# Mutating a minibinder against a GNAT-family N-acetylglutamate synthase

The target is an N-acetylglutamate synthase of the GNAT family, or possibly one domain of it.

Target sequence: MIIRRASDDDAEALTALITAAYAPYQHLGLPPVAEGVADDITRHYVWVAEVAGVVRGGIVLIMSGDAYIANLAVHPDAGGQGIGSALISKACDLARCAGFEEIGLATHVGMTETQAFYRRLGWIETGHEGLRAYFKKDL

The site combines a helical face (Lys90, Asp93, Leu94, Arg96, Cys97 and Ala98) with strand residues (Ile3, Arg4, Arg5, Tyr45 and Trp47) and the loop residues Met63 and Gly99. The binder, 69 residues long, meets it mainly through its fourth, fifth and sixth strands.

Starting binder: MTLEVRAEEDGHVFDMILEVEDDRAVGLEVYVDGEPVKNSLIAQSEEGIAEVLIYHEGEIYDFFVDLNQ

The two are predicted to dock like this:
Amino acid sequence: MIIRRASDDDAEALTALITAAYAPYQHLGLPPVAEGVADDITRHYVWVAEVAGVVRGGIVLIMSGDAYIANLAVHPDAGGQGIGSALISKACDLARCAGFEEIGLATHVGMTETQAFYRRLGWIETGHEGLRAYFKKDL
Amino acid sequence: MTLEVRAEEDGHVFDMILEVEDDRAVGLEVYVDGEPVKNSLIAQSEEGIAEVLIYHEGEIYDFFVDLNQ
């Protein structure tokens, strides 16, 4: 597995993989999570996980104010290979390198498996507003 | 032992000074264009390879250094 910075050439593959990863959750009324990927690659810190030459996961880190993970997706066919935890670890390293003392994220309250995943990785729930649950991790 | 590595990227010169013990990097100092920088870390170091991250002027630089030079 290679974790590398995304380029513009990754935008189509990353959009498709985000769409696939969130397909089971469309009943929750999520925002359009797969829109704006090319813009994210240009403006933020977007990294991908490549397995055997194929992009299987991606993460969007924003550090223009506070450090937070705006999106994390692993292709459903590539689950259980540690891709999500490796992408999270890279984002934490990037934020720590840039001088942040903590990193945050938000997820939908109905995505209970995703919340359990973050708790297993040592993230702490800090609250929720409406349908968004907020988590942080000290760096 | 001390290892000094120079890289050039994005019009900058990176000097990385690593302390190496038992095939692992255990210490790091970084200079960009001759000036010391604090926004750097060893992201991982395993069996003769160290990954060095440097944040400079809003950009992330990711170097893999062979410790057995």
């Amino acid at each position: 597995m290679i974790i590398r910075r995304a380029s513009d050439d990754d935008a189509e593959a990353l959009t498709a993989l985000i769409t696939a990863a969130y397909a089971p959750y469309q009943h929750l009324g999520l925002p359009p999570v797969a829109e704006g990927v090319a813009d994210d690659i240009t403006r933020h810190y977007v990294w991908v996980a490549e397995v055997a030459g194929v992009v299987r996961g991606g993460i969007v880190l924003i550090m223009s104010g506070d450090a937070y993970i705006a999106n994390l997706a692993v292709h459903p066919d590539a689950g259980g290979q540690g891709i999500g935890s490796a992408l999270i670890s890279k984002a934490c390293d990037l934020a720590r390198c840039a001088g942040f003392e903590e990193i945050g994220l938000a997820t939908h309250v109905g995505m209970t498996e995703t919340q359990a995943f973050y708790r297993r990785l040592g993230w702490i729930e800090t609250g929720h507003e409406g349908l968004r649950a907020y988590f942080k991790k000290d760096l | 032992m001390t290892l000094e590595v120079r890289a050039e990227e994005d019009g900058h010169v990176f000097d990385m000074i690593l302390e190496v013990e038992d095939d692992r990097a255990v210490g790091l100092e970084v200079y960009v264009d001759g000036e010391p920088v604090k926004n750097s870390l060893i992201a991982q170091s395993e069996e003769g390879i160290a990954e060095v991250l440097i944040y400079h002027e809003g950009e992330i630089y990711d170097f893999f250094v062979d410790l057995n030079q």

All structures and outcomes here are computed predictions, and none has been tested by experiment. Each variant is made from the current lead, initially the starting binder, and compared with it.

## V20I

With V20I, the binder may well bind about as before, according to the prediction. Position 20 lies on the binder's second strand, where neither valine nor the slightly larger isoleucine makes steady contact with the target. The lead keeps valine.

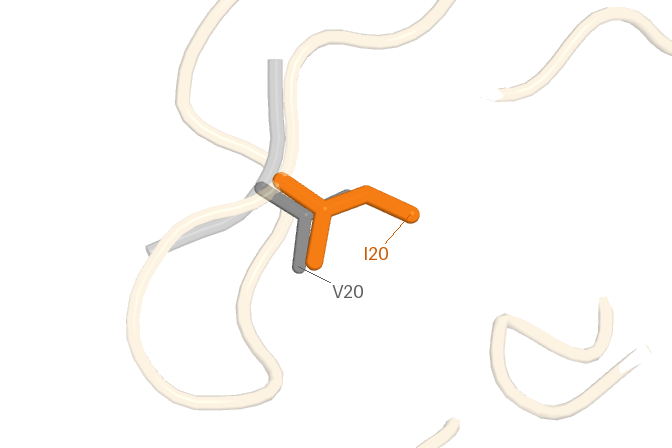
V20I, with the old side chain in gray and the new in orange; target residues, blue in these close-ups, are too distant to be drawn here. In every panel, a dashed line is a polar contact in that particular model; the discussion ignores those that don't recur across predictions.

## E51R and D62A

For E51R with D62A, predicted binding moves sharply downward. In the lead, Glu51 on strand 5 and Asp62 on strand 6 both form salt bridges with target Lys90, and Asp62 also rests against target Trp47. The variant cannot be placed reliably on the target. Removing both acids and adding a positive charge near the lysine is a plausible cause, though the two effects cannot be separated. Neither mutation is kept.

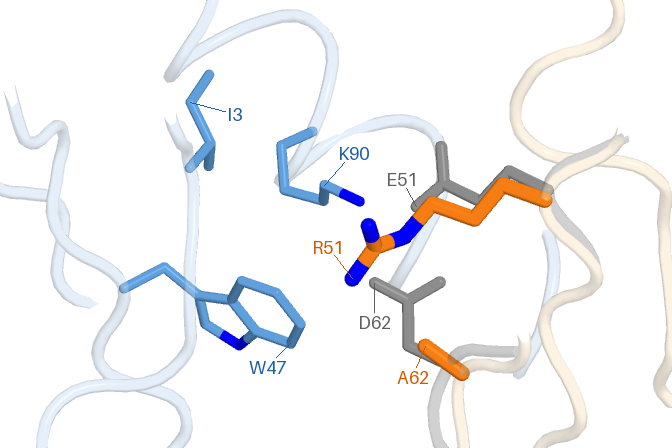
E51R and D62A laid onto the earlier design's pose, with target Ile3, Trp47 and Lys90.

## Y55L

Y55L is expected to lower affinity greatly. The binder's Tyr55, on strand 5, lies against target Cys97 and Ala98, whereas leucine retains only Ala98. Both side chains are hydrophobic, so the reach and flat face of the ring probably matter. Tyrosine stays.

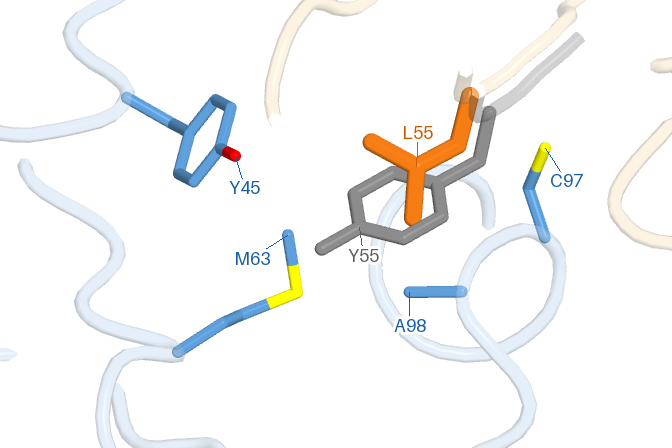
Y55L, with target Tyr45, Met63, Cys97 and Ala98.

## E51I and Y55D

Set against the current lead, the variant with E51I and Y55D is predicted to bind far less well. No dependable bound structure emerges. Isoleucine cannot replace the salt bridge to target Lys90, and aspartate puts a short, charged group where a ring covered target Cys97 and Ala98. Either could be responsible, and both are dropped.

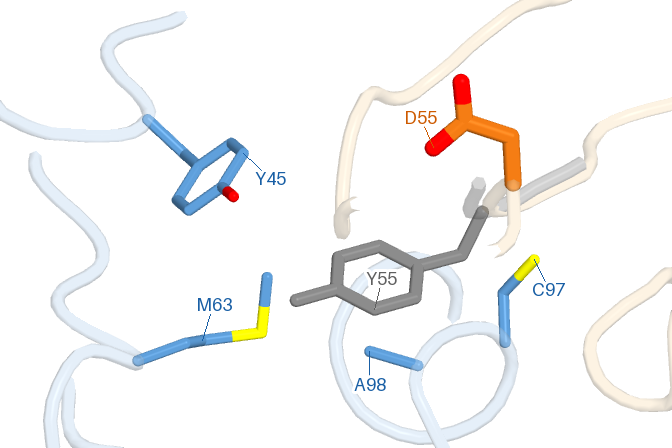
Y55D laid onto the earlier design's pose, with target Tyr45, Met63, Cys97 and Ala98.

## N39S

N39S is a predicted setback. Asn39, in a binder loop, hydrogen-bonds to the backbone of target Ala98, while serine only grazes target Cys97. Serine can also form hydrogen bonds but may be too short to make this one. Asparagine is retained.

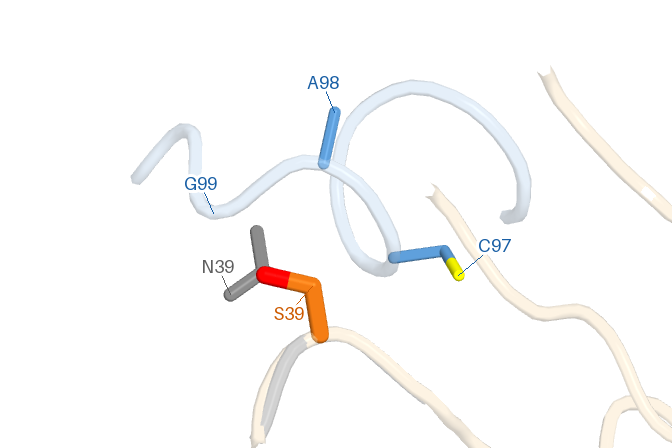
N39S, with target Cys97, Ala98 and Gly99.

## A43Y and D62E

A43Y and D62E together make modelled binding much weaker, and the variant's position on the target is uncertain. The binder's Ala43, on strand 4, sits just within reach of target Asp93, so a tyrosine might crowd the helix. Glutamate preserves the charge of Asp62 but lengthens the side chain beside target Trp47 and Lys90. The loss cannot be assigned to either, and the lead is unchanged.

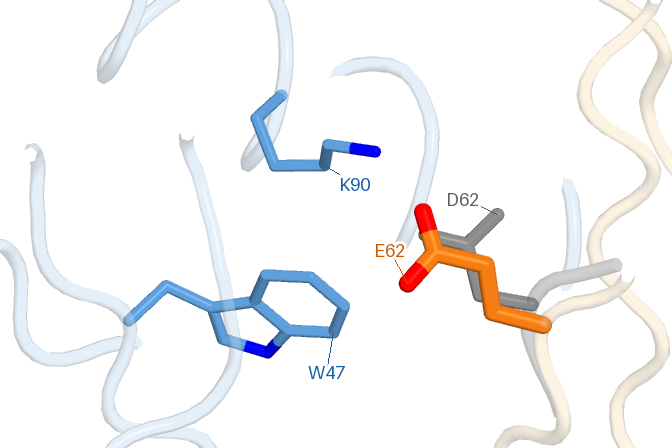
D62E laid onto the earlier design's pose, with target Trp47 and Lys90.

## G58M

With G58M, the binder is predicted to bind more avidly. This loop position just before strand 6 hydrogen-bonds through its backbone to target Tyr45, both as glycine and as methionine. No new contact explains the gain, although replacing a flexible glycine could steady the loop. This variant becomes the current lead.

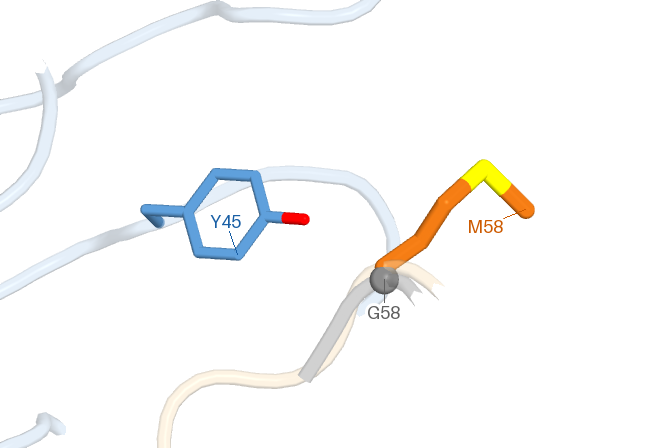
G58M, with target Tyr45.

## N39S, revisited

When N39S is applied to the new lead, predicted binding falls steeply. Here Asn39 only brushes target Cys97 and Ala98, and serine keeps just the faint Cys97 contact. The variant also regains the salt bridge from binder Asp62 to target Lys90, which this lead lacks. These changes do not account for so large a drop, but serine has now lost on two backgrounds, and Asn39 stays.

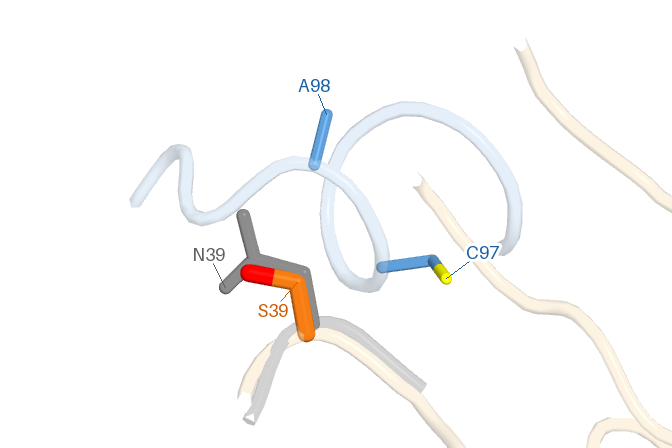
N39S, with target Cys97 and Ala98.

## D62Q

D62Q is expected to raise affinity. In the current lead, Asp62 rests against target Trp47 without pairing with Lys90. Glutamine keeps the tryptophan contact and adds a hydrogen bond to the backbone of target Ile3, while binder Ile60 now reaches Trp47 too. A longer, neutral amide seems to suit this spot, perhaps because it can donate a hydrogen bond and is easier to bury than a charge. D62Q joins G58M in the lead.

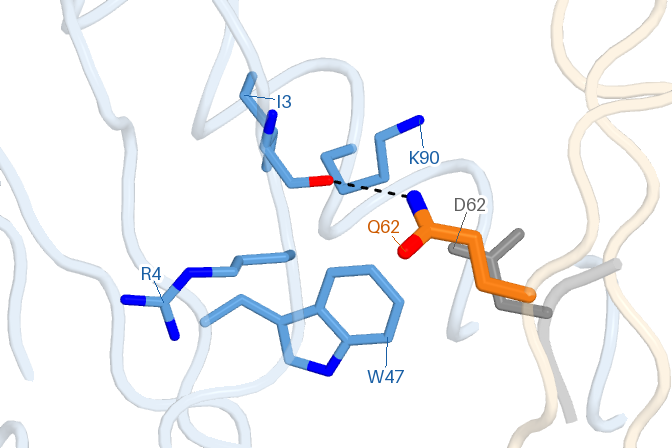
D62Q, with target Ile3, Arg4, Trp47 and Lys90.

## L41M and E51D

Compared with the current lead, the L41M and E51D variant is far inferior in predicted binding. On strand 4, Leu41 lies against target Arg96 and Cys97, and methionine trades Arg96 for Asp93. Asp51 still pairs with target Lys90. Elsewhere, binder Leu53 exchanges target Cys97 for Trp47, and binder Phe64 picks up target Ile2.

This reshuffling suggests that the binder shifts, possibly to accommodate the shorter acid or the more flexible methionine. Keeping the salt bridge is evidently not enough, and neither mutation is adopted.

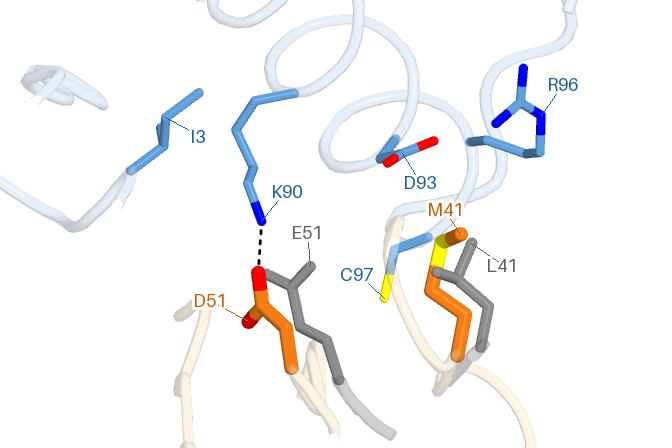
L41M and E51D, with target Ile3, Lys90, Asp93, Arg96 and Cys97.

## V20I, revisited

On the lead carrying Met58 and Gln62, V20I is predicted to be a roughly neutral change. Position 20 again has no lasting contact with the target, which fits its tolerance of an extra carbon. Valine remains.

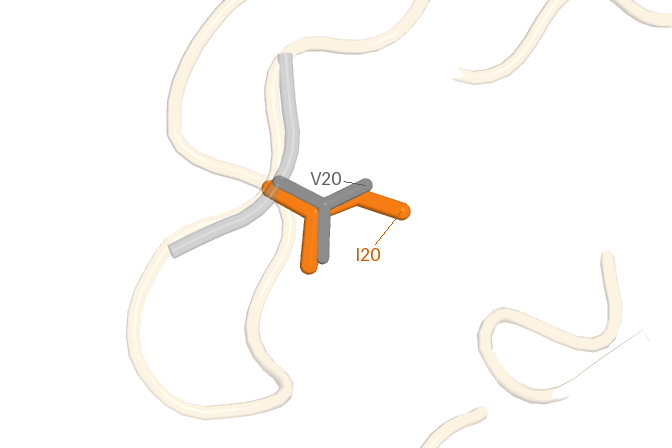
V20I, with no target residue near enough to be drawn.

## L53Y and I60L

L53Y with I60L makes predicted binding far weaker. These positions form the hydrophobic middle of the interface: Leu53 on strand 5 contacts target Asp93, Leu94 and Cys97, and Ile60 on strand 6 contacts target Tyr45, Trp47 and Leu94. The variant has no trustworthy placement. Tyrosine may be too bulky, or leucine's different branching may fit less well than isoleucine's. Both are set aside.

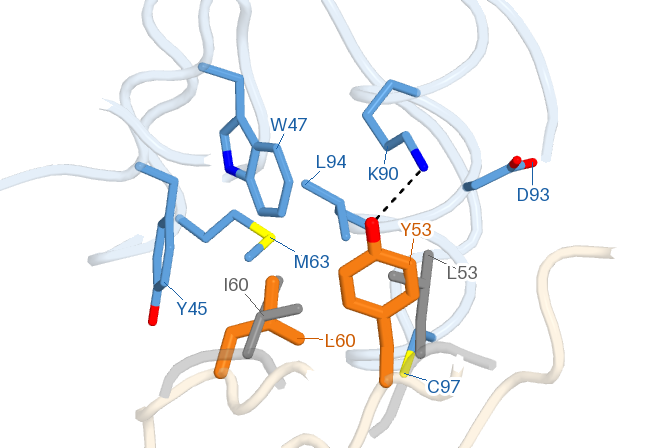
L53Y and I60L, with target Tyr45, Trp47, Met63, Lys90, Asp93, Leu94 and Cys97.

## D22G and S40A

With D22G and S40A, the binder is expected to hold the target more tightly. Binder loop position 22 makes no steady target contact before or after, and position 40 on strand 4 only skims target Cys97 as either serine or alanine. Binder Leu53 even loses its Cys97 contact. The contacts do not explain the gain, which might arise within the binder's own fold. Both mutations enter the lead, with no way to credit one alone.

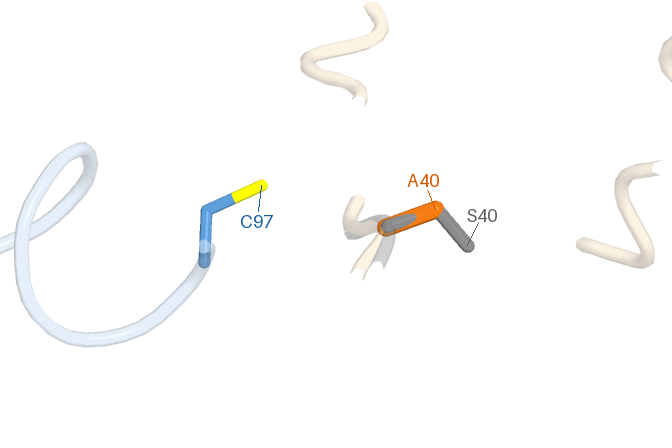
S40A, with target Cys97.

## E51Q

For E51Q, the direction of predicted binding is strongly downward. Glutamine has nearly the shape of glutamate but no charge, and the salt bridge to target Lys90 becomes a hydrogen bond. Binder Gln62 also hydrogen-bonds to the lysine, and binder Leu53 regains target Cys97, yet these do not compensate. As a single mutation, this is good evidence that the charge at 51 matters. Glutamate stays.

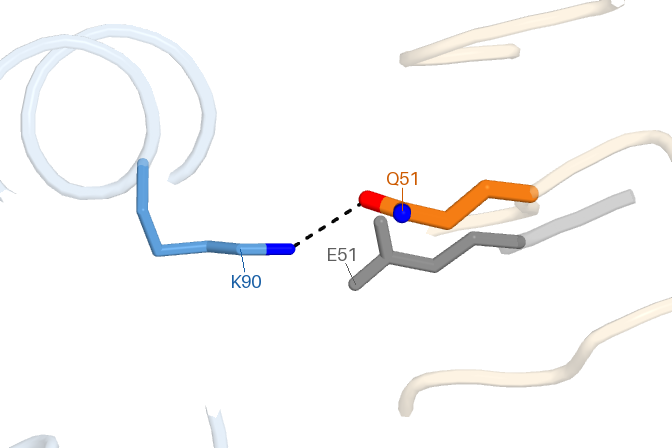
E51Q, with target Lys90.

## L53T and E59R

L53T with E59R is expected to cut affinity heavily, and the model finds no convincing way to dock the variant. Threonine is smaller and more polar than the leucine that lies against target Asp93 and Leu94. On strand 6, arginine replaces the glutamate paired with target Arg5, turning an attraction into a likely repulsion. Either could do the damage, and neither is carried forward.

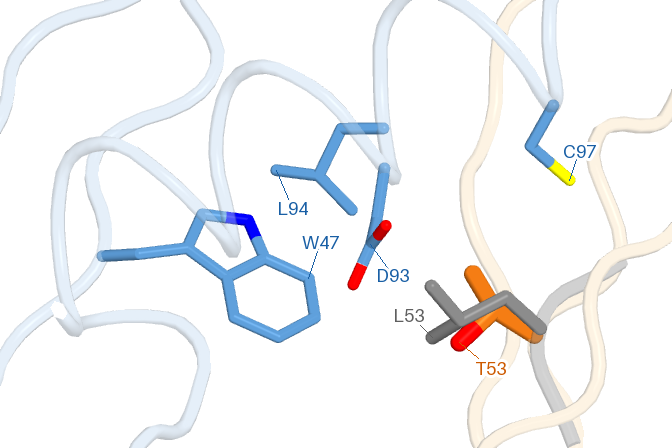
L53T laid onto the earlier design's pose, with target Trp47, Asp93, Leu94 and Cys97.

## E59K and Q62E

Against the current lead, the E59K and Q62E variant is computed to bind much more poorly. Lys59 gives up the salt bridge to target Arg5 and only grazes target Tyr45. Glu62 forms a salt bridge with target Lys90 but loses glutamine's contacts with the Ile3 backbone and Trp47, while binder Leu53 regains target Cys97. A second acid at Lys90 apparently cannot offset the combined losses, and the lead stands.

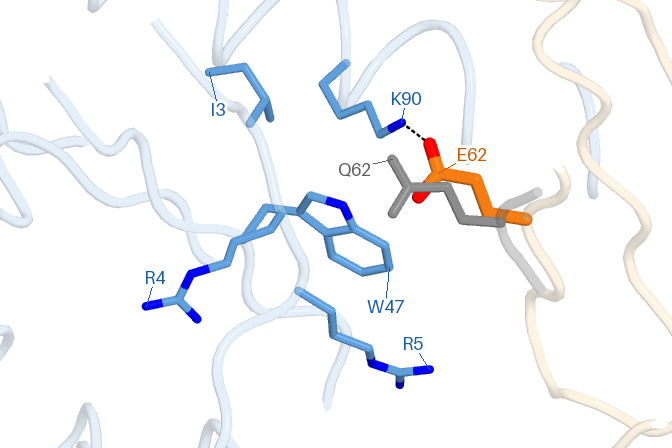
Q62E, with target Ile3, Arg4, Arg5, Trp47 and Lys90.

## E51K

E51K is a major predicted setback, leaving no reliable model of the complex. It replaces the acidic partner of target Lys90 with another lysine, so like charges would probably face each other. This agrees with the E51Q result, and glutamate is kept.

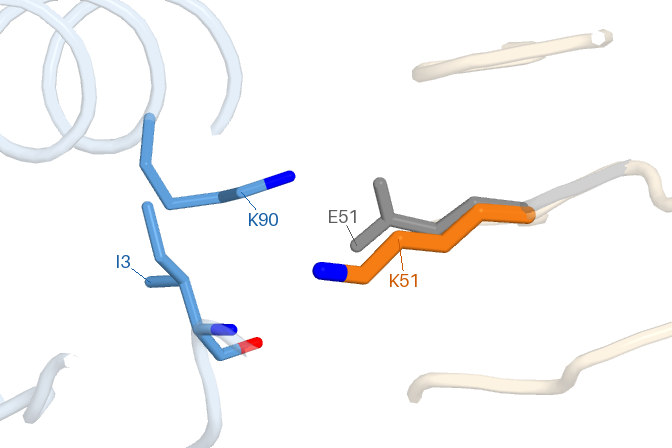
E51K laid onto the earlier design's pose, with target Ile3 and Lys90.

## The resulting design

The best design overall carries D22G, S40A, G58M and D62Q. It is predicted to bind far better than the starting binder, and its interface is modelled with confidence.

Final binder: MTLEVRAEEDGHVFDMILEVEGDRAVGLEVYVDGEPVKNALIAQSEEGIAEVLIYHEMEIYQFFVDLNQ

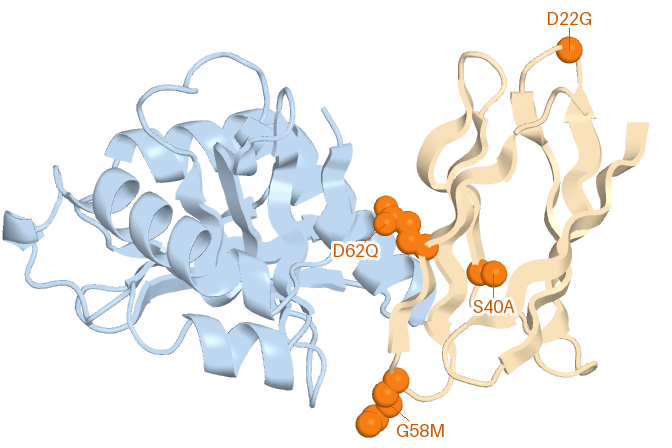
The final complex, with the target in pale blue, the binder in pale orange and the side chains that differ from the start as orange spheres.

## What this target wants from a binder

The predictions favor a hydrophobic center flanked by acids. Binder Leu53 and Ile60 share target Leu94, with Ile60 also reaching Tyr45 and Trp47, while Leu41 and Tyr55 cover the end of the helix from Arg96 to Ala98. The preference for a ring over leucine at 55 is tested directly. The case for the three aliphatic residues rests on their contacts and on paired mutations.

Among the charges, the firmest preference is binder Glu51 opposite target Lys90. Neutral and positive replacements lose heavily, as does aspartate when combined with L41M. Binder Glu59 opposite target Arg5 also looks worth keeping, although it is only ever changed alongside another position.

Amides are favored where the target offers backbone. Binder Gln62 bonds to Ile3 while resting on Trp47, and in the final design binder Asn39 bonds to Cys97 and Ala98. Methionine is preferred to glycine at 58, with the backbone bond to target Tyr45 intact, and Gly22 and Ala40 are supported only as a pair.

The predictions argue against positive charges at binder positions 51 and 59, serine at 39 and smaller side chains at 55. More tentatively, they discourage bulky rings at 43 and 53, and an acid in place of Gln62.